Scientist: The target is a transporter-associated domain-containing protein from Enterobacterales: MLEAIAGEFPDEDETPDIIADGDGWLVKGGADLHSLEQALDCQELVSPTADYASLAGMLLSHSGHMPTAGDVVELHNLRFEIIEVSDYRIELVRITKLSDELEV

The starting antibody Fv, with its heavy chain (HC) and light chain (LC) each numbered sequentially, is: VH: EVQLVQSGAEVKKPGESLKISCKGSGYTSTLYVIGWVRQMPGKGLEWMGMIYFAYGITYYSEKFKVQVTISADKSISTAYLQWSSLKASDTAMYYCAREAPSGVRVFLYWGQGTLVTVSS VL: DIVMTQTPLSLSVTPGQPASISCRSSQSFVDSFGNIFLHWYLQKPGQSPQLLIYEISKRLSGVPDRFSGSGSGTDFTLKISRVEAEDVGVYYCMQVFGTTFTFGQGTKVEIK

Modelled complex:
Amino acid sequence: MLEAIAGEFPDEDETPDIIADGDGWLVKGGADLHSLEQALDCQELVSPTADYASLAGMLLSHSGHMPTAGDVVELHNLRFEIIEVSDYRIELVRITKLSDELEV
Amino acid sequence: EVQLVQSGAEVKKPGESLKISCKGSGYTSTLYVIGWVRQMPGKGLEWMGMIYFAYGITYYSEKFKVQVTISADKSISTAYLQWSSLKASDTAMYYCAREAPSGVRVFLYWGQGTLVTVSS
Amino acid sequence: DIVMTQTPLSLSVTPGQPASISCRSSQSFVDSFGNIFLHWYLQKPGQSPQLLIYEISKRLSGVPDRFSGSGSGTDFTLKISRVEAEDVGVYYCMQVFGTTFTFGQGTKVEIK
Repeated sequence: MLEAIAGEFPDEDETPDIIADGDGWLVKGGADLHSLEQALDCQELVSPTADYASLAGMLLSHSGHMPTAGDVVELHNLRFEIIEVSDYRIELVRITKLSDELEV
Repeated sequence: EVQLVQSGAEVKKPGESLKISCKGSGYTSTLYVIGWVRQMPGKGLEWMGMIYFAYGITYYSEKFKVQVTISADKSISTAYLQWSSLKASDTAMYYCAREAPSGVRVFLYWGQGTLVTVSS
Repeated sequence: DIVMTQTPLSLSVTPGQPASISCRSSQSFVDSFGNIFLHWYLQKPGQSPQLLIYEISKRLSGVPDRFSGSGSGTDFTLKISRVEAEDVGVYYCMQVFGTTFTFGQGTKVEIK
């Protein structure tokens, strides 16, 4: 009897894979790209020739290697910030729409 | 308008605990990073660490990671910097700062600072 | 760990003359996607720091065009083409690499 893996199921539960907050989204790496396109109202993330179906898969395919927390990539007029990475996968990503310049 | 308002000045003795706060307003999103910056009297700026506000994920400077704890209470839009046992060398001005909303990785908004004085 | 070294640490300038501040890192801080996050702040006497230049050369809205940033690799420069009395304070470079932020030691700019 391994205790149910601590924190995975009894903790709760799960947060949704895609959470909108203000001008951005907080998205789990395992989030499905079709669902993400619907949430972001875009059609550029799913590729008919790709062999990936998740946000993490797309980002790894683009980088060619496992990124680190704090890394930022811009694709499809979106900015993807890697917030958290485990030993072997991208766990959490912040997505925002691109902006031309900063203002106070 | 985004504002960061820090708690008031503190005068403490060595060995005492302290928790100072940084309350944000003028923005409803929680998808941002709050950093803490130390400035010792007459000295430069030193980054201490940060918190991804929405989920409480923290990262620390190596210098500070065992000396302070950074936390947040998103229900009141407040980040905290905490010491379990202050030292005289902790006498400094402490700023909180928020990263720009577009993920540009730059501290754009700054609190007014909290002066902490630790002396016998 | 990355160290940011500013030169000079103090600068006394006649009004209307140019000023140049150097910031050098101990190692490259290009992220996995090719980004260089290098920024310049000004802390005026008695005030909180304020952003001037972000991502090497981009001026924050409202910052006068007499301020310019440049650099590549490990060497970066902030220039003020004509120093004015309101430019007095301490200038800091700051770099971001992953989840770590590092300030330079600061350069105090004064009017003589």

Colleague: All structures and binding effects here are computed, and would need confirming by experiment.

Scientist: The first step combines HC G103W with LC L60W and T99W. HC Gly103 grazes target Arg79, Glu81 and Arg94, LC Leu60 meets target Leu102 and Val104, and LC Thr99 meets target Ala69. Does this reduce binding?

Colleague: Yes, predicted binding falls sharply. No reliable pose emerges, so crowding by the bulky tryptophans is only a guess. The starting design remains our reference.

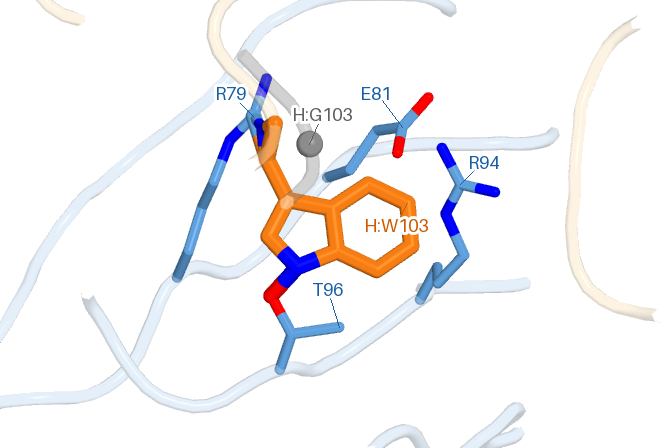
HC G103W near target Arg79, Glu81 and Arg94, with the old side chain gray, the new one orange and target residues blue. Dashes in these pictures mark polar contacts in a single prediction; the discussion ignores those that don't recur across predictions.

Scientist: Next are HC Y32E and Y52F with LC F33Y. HC Tyr32 grazes target Arg94, HC Tyr52 hydrogen-bonds to target Glu81 and touches Ile83, and LC Phe33 nestles against target Pro67, Val72 and Val73. True or false: these would favor binding.

Colleague: False; predicted binding is essentially unaffected. HC Glu32 makes no stable contact, but HC Phe52 and LC Tyr33 keep most of the packing, suggesting that the rings matter more than the hydroxyls.

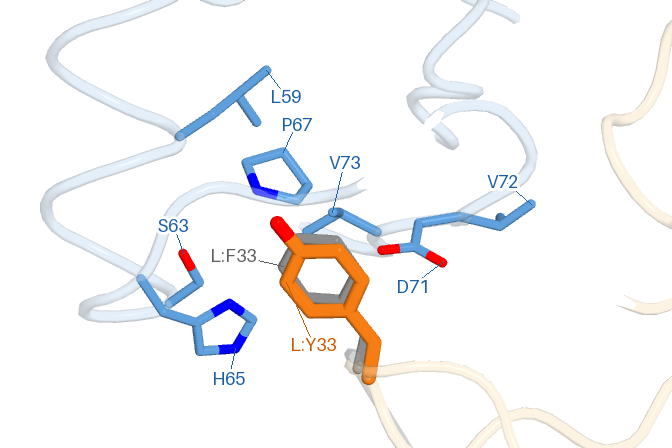
LC F33Y among target Ser63, Pro67, Asp71, Val72 and Val73.

Scientist: How does binding shift with HC V104F and LC F33R? HC Val104 touches target Leu102, and LC Phe33 covers that patch around target Pro67.

Colleague: It shifts far downward in the prediction, with no dependable pose. Arginine may suit a largely nonpolar patch poorly compared with either aromatic ring, though the HC substitution could contribute.

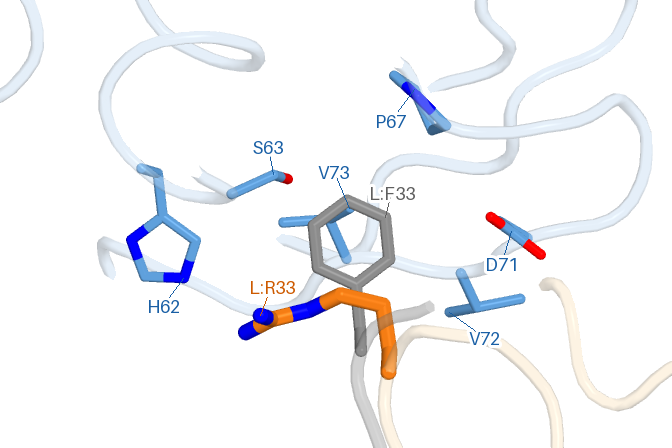
LC F33R among target His62, Pro67, Asp71 and Val73.

Scientist: Take HC S29Y and E99R with LC D31M. HC Ser29 hydrogen-bonds to target Asp21's backbone, HC Glu99 lies near target Glu81, and LC Asp31 bonds to target Val72's backbone beside Asp71. Claim: variant and reference bind about equally.

Colleague: False; the variant is predicted to bind worse, and its placement is uncertain. Removing like-charge pairs sounds helpful, but may not repay the loss of hydrogen-bonding side chains.

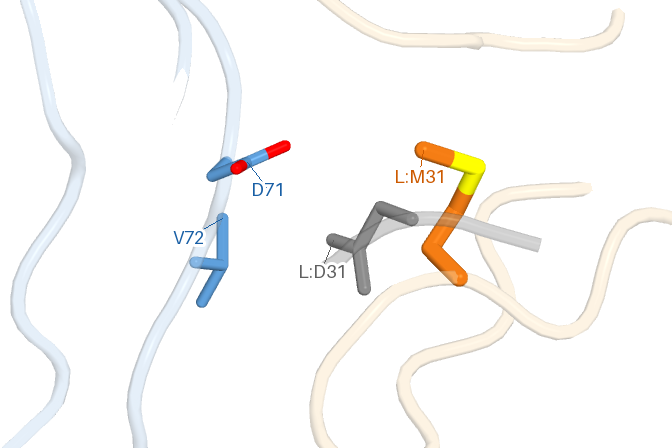
LC D31M beside target Asp71 and Val72.

Scientist: HC S29P and Y52N replace the hydrogen-bond partners of target Asp21 and Glu81. They would impair recognition. True?

Colleague: True, modelled recognition is badly impaired. With no trustworthy pose, I can only infer that asparagine cannot cover target Ile83 as a ring does, or that proline distorts the first HC loop.

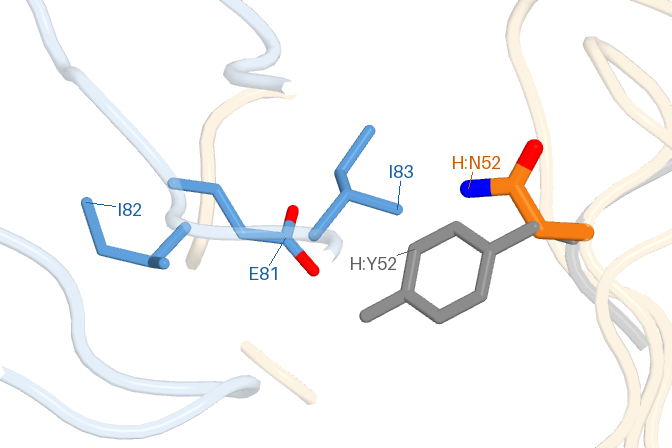
HC Y52N, overlaid on the reference pose, near target Glu81 and Ile83.

Scientist: Do HC S29R and A100L reduce affinity? The serine contacts target Asp21, and the alanine, in the third HC loop, rests against target Leu102.

Colleague: Yes, computed affinity decreases, and the new contacts are unresolved. Both sites may have limited room, even for an arginine near an acid.

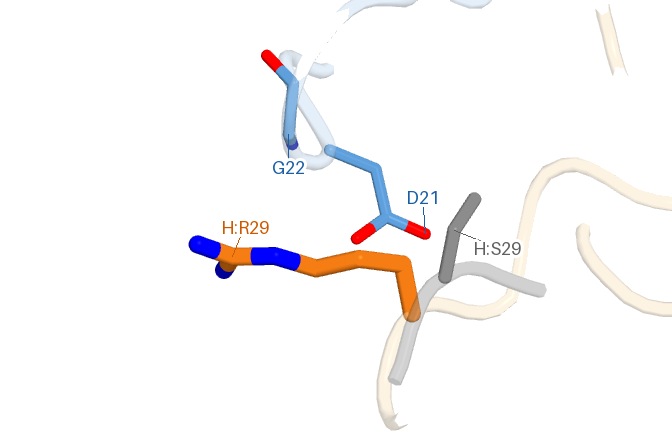
HC S29R beside target Asp21 and Gly22.

Scientist: Now HC T30D and LC S32Y. HC Thr30 hydrogen-bonds to target Asp21, while LC Ser32 bonds to target Asp71 and touches His65. Does this pair reduce binding?

Colleague: No, predicted binding holds. HC Asp30 keeps its backbone bond to target Asp21 despite their like charges, and LC Tyr32 still touches target His65. Both side-chain hydrogen bonds disappear, so they seem dispensable.

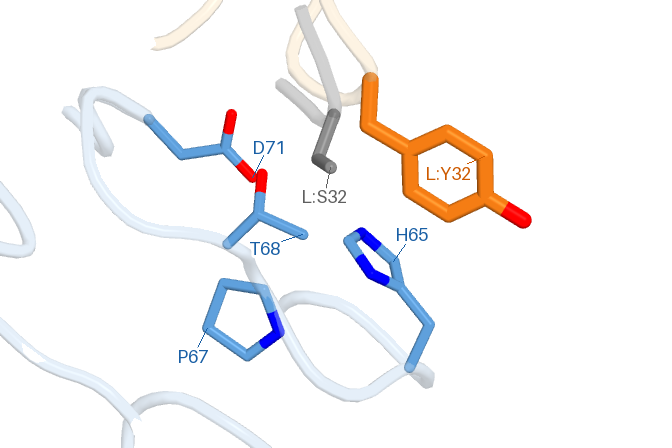
LC S32Y near target His65, Pro67 and Asp71.

Scientist: Consider HC L31E and LC S61D. HC Leu31 lies against target Asp21, Gly24, Trp25 and Leu26, and LC Ser61 against target Glu103. True or false: these would favor binding over the reference.

Colleague: False; they are expected to disfavor it. The pose is unclear, but each puts an acid near a target acid, making repulsion plausible.

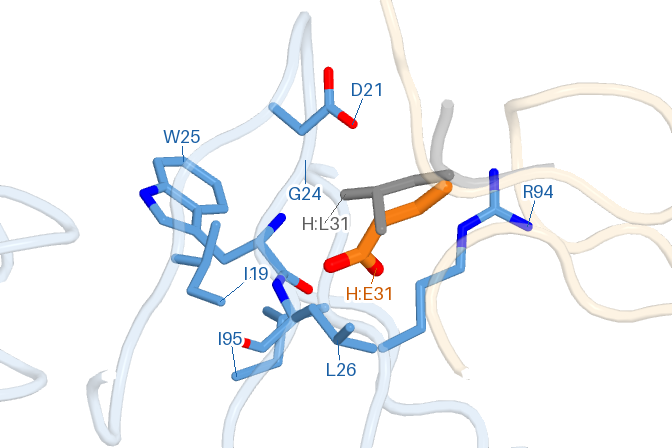
HC L31E, overlaid on the reference pose, near target Asp21, Trp25, Leu26 and Arg94.

Scientist: How does binding shift, if at all, with HC L31K and LC N35D? That leucine touches target Leu26, and LC Asn35 hydrogen-bonds to target Val72's backbone.

Colleague: Predicted binding drops steeply, leaving no credible pose. HC position 31 may dislike either charge, and aspartate lacks asparagine's hydrogen-bond donor. Either could be responsible.

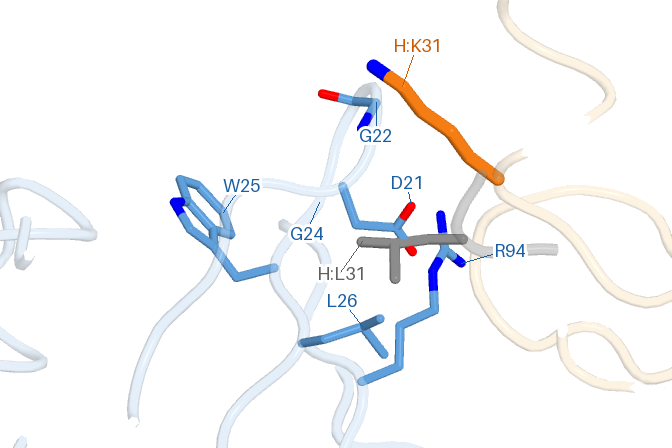
HC L31K near target Asp21, Trp25 and Leu26.

Scientist: Next come HC T30Y and R105L with LC Y54L. HC Thr30 bonds to target Asp21, and LC Tyr54 to target Leu102. HC Arg105 forms a salt bridge with target Glu81 and bonds to Gly70's backbone. Claim: binding about equals the reference's.

Colleague: False; modelled binding is much worse, with no settled arrangement. Leucine cannot reproduce arginine's polar interactions, a likely cost, though this step doesn't isolate it.

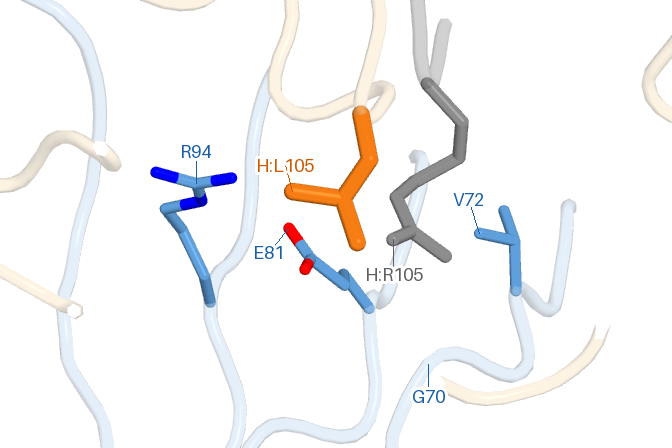
HC R105L near target Gly70, Val72 and Glu81.

Scientist: HC S102L and G103D alter neighbors. HC Ser102 bonds through its backbone to target Arg79 and Thr96, while HC Gly103 skims target Glu81 and Arg94. Recognition would suffer. True?

Colleague: True, and severely, by prediction. The contacts are uncertain, but both tryptophan and aspartate at HC position 103 accompany large losses, so the loop may need glycine's size or flexibility.

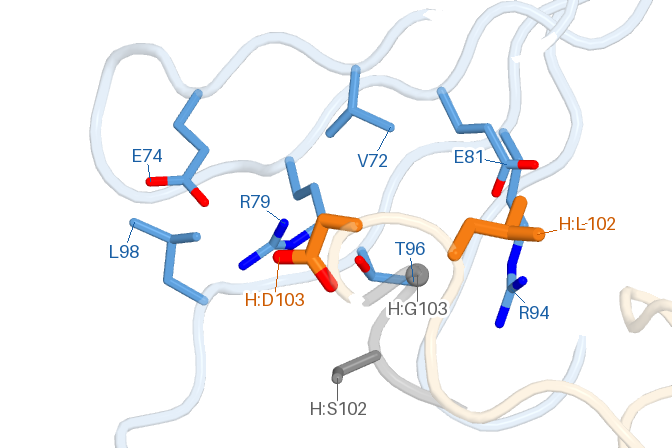
HC S102L and G103D, overlaid on the reference pose, near target Arg79, Glu81, Arg94 and Thr96.

Scientist: Do HC L31F and LC G98R reduce affinity? The leucine lies along target Gly24 to Leu26, and the glycine, in the third LC loop, hardly reaches target Ala69 and Gly70.

Colleague: No, computed affinity seems steady. HC Phe31 keeps target Leu26 but loses Gly24 and Trp25. LC Arg98 gains a hydrogen bond to target Thr68 and a salt bridge with Asp71. Gains and losses may cancel.

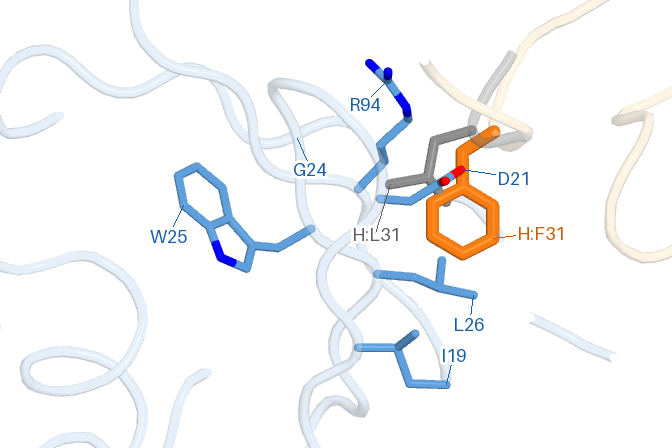
HC L31F near target Asp21, Leu26 and Arg94.

Scientist: HC S29N and L31H both replace residues touching target Asp21. Do they reduce binding?

Colleague: No, binding is predicted to hold, so the reference is still the starting design. HC Asn29 touches target Asp21 without serine's hydrogen bond. HC His31 keeps its backbone bond there and meets target Leu26 and Ile83. A mostly neutral ring can apparently stand in for leucine.

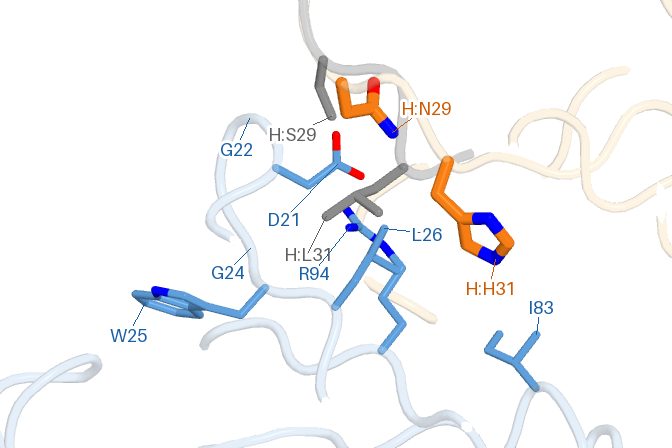
HC L31H and S29N near target Asp21, Leu26 and Ile83.

Scientist: Take HC Y52W and E99H with LC S61L. The tyrosine bonds to target Glu81, the glutamate sits near that same acid, and the serine touches target Glu103. True or false: these would favor binding.

Colleague: False; the prediction is weaker binding, without a clear pose. Tryptophan may be too large where tyrosine and phenylalanine fit, though both steps replacing HC Glu99 also lose ground.

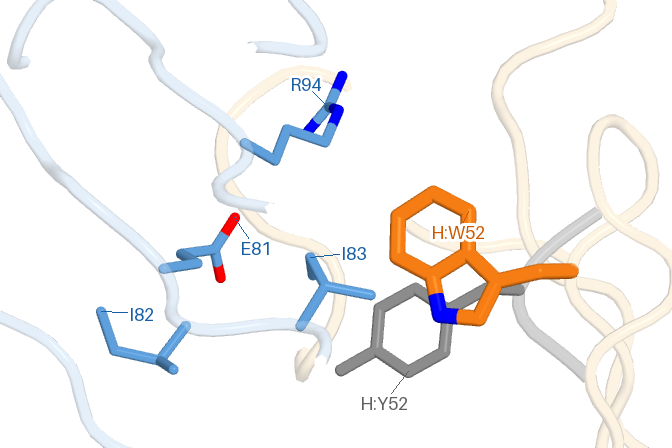
HC Y52W near target Glu81, Ile83 and Arg94.

Scientist: How does binding shift with HC A54G and P101R? HC Ala54 has no stable target contact, and HC Pro101 bonds through its backbone to target Arg94.

Colleague: Predicted binding shifts upward, and this becomes the reference. HC Gly54 remains out of contact, while HC Arg101 bonds to target Lys97's backbone and lies along target Leu102 to Val104. HC Arg98 gains a salt bridge with target Glu103, although some LC contacts with this tail vanish. A better HC grip on the acidic tail may explain the gain, but neither substitution is tested alone.

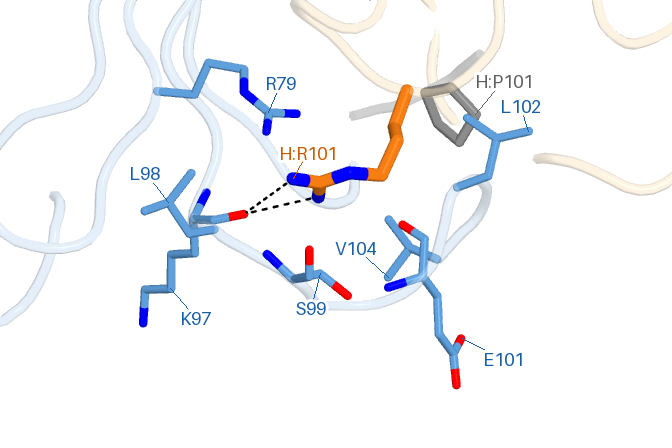
HC P101R near target Lys97, Leu102 and Val104.

Scientist: Now HC Y32N and I57V with LC G98L. Here HC Tyr32 hydrogen-bonds to target Glu103, HC Ile57 touches target Glu84, and LC Gly98 grazes target Ala69 and Gly70. Claim: this binds about as well as the new reference.

Colleague: False; it is predicted to bind far better, and all three substitutions join the reference. LC Leu98 rests against target Thr68, Gly70 and Asp71, HC Val57 meets target Ile83, and HC Asn32 has no lasting contact. HC Thr28 also gains a bond to target Asp21. Filling the space beside the former glycine may help, but arginine reached there without a net gain, so credit stays with the group.

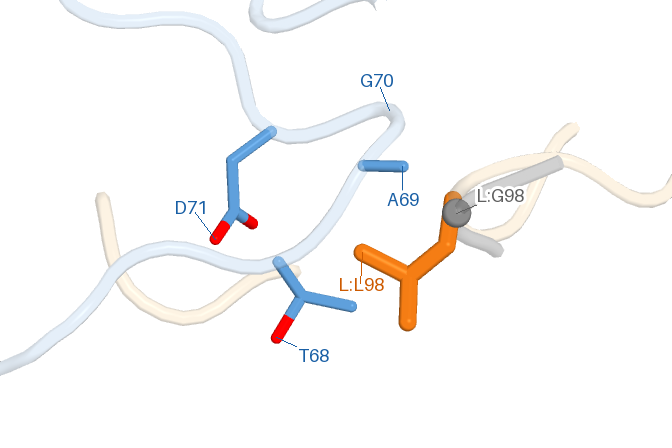
LC G98L near target Thr68, Gly70 and Asp71.

Scientist: HC V33A and LC L60W change residues that only brush target Arg94 and Leu102, respectively. They would impair recognition. True?

Colleague: True, predicted recognition is greatly impaired. LC Trp60 contacts target Leu102, and HC Ala33 still brushes target Arg94. Some packing against target Glu81 and Asp71 is lost elsewhere, but these modest changes don't explain so large a drop.

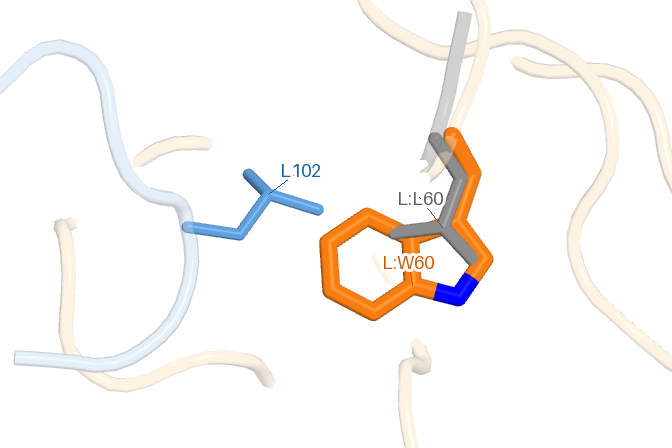
LC L60W beside target Leu102.

Scientist: Do LC D31P and N35D reduce affinity? Both original residues hydrogen-bond to target Val72's backbone.

Colleague: Yes, computed affinity decreases sharply. Both bonds vanish, LC Asp35 sits near negatively charged target Glu74, and HC Arg105 loses its hold on target Gly70 and Val72. Every step replacing either LC residue fares worse, suggesting that they anchor this edge of the site.

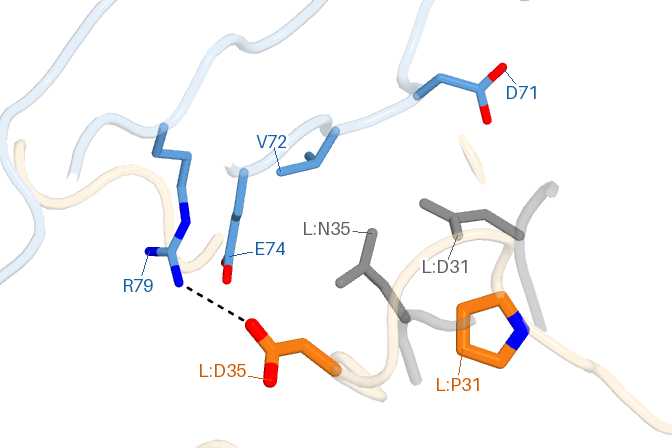
LC N35D and D31P near target Asp71, Val72 and Glu74.

Scientist: Which design is best overall?

Colleague: The predictions favor the one carrying HC Y32N, A54G, I57V and P101R with LC G98L, far ahead of the start: VH: EVQLVQSGAEVKKPGESLKISCKGSGYTSTLNVIGWVRQMPGKGLEWMGMIYFGYGVTYYSEKFKVQVTISADKSISTAYLQWSSLKASDTAMYYCAREARSGVRVFLYWGQGTLVTVSS VL: DIVMTQTPLSLSVTPGQPASISCRSSQSFVDSFGNIFLHWYLQKPGQSPQLLIYEISKRLSGVPDRFSGSGSGTDFTLKISRVEAEDVGVYYCMQVFLTTFTFGQGTKVEIK

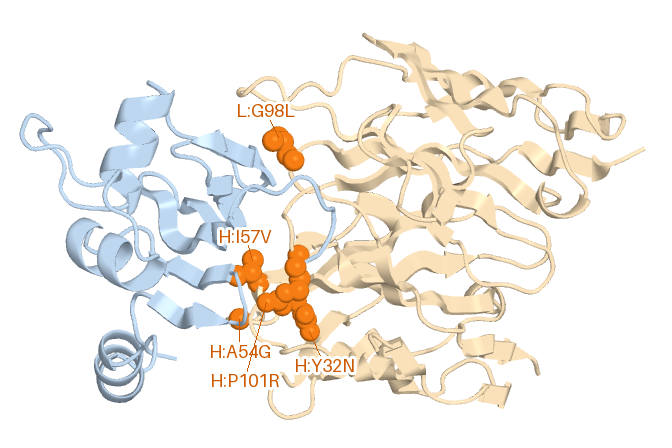
The whole final complex, with the target pale blue, the binder pale orange and side chains that differ from the start as orange spheres.

Scientist: What does this target want from a binder?

Colleague: Since the substitutions come in groups, individual preferences are inferred. The predictions favor leucine or a neutral ring at HC 31 against target Leu26, and tyrosine or phenylalanine at both HC 52, by target Ile83, and LC 33, by target Pro67. They favor keeping LC Asp31 and Asn35 on target Val72's backbone, HC Arg105 paired with target Glu81, and glycine at HC 103.

The best model adds leucine at LC 98 against target Thr68, valine at HC 57 against target Ile83, and arginine at HC 101, which in that model touches target Glu103 and forms a salt bridge with Asp21.

The predictions discourage charges at HC 31 or LC 33, an acid at LC 35, and tryptophan at the sites tried. They also caution against removing an acid simply because another is nearby: HC Glu99 sits near target Glu81, yet pairs with target Arg94 in the final model.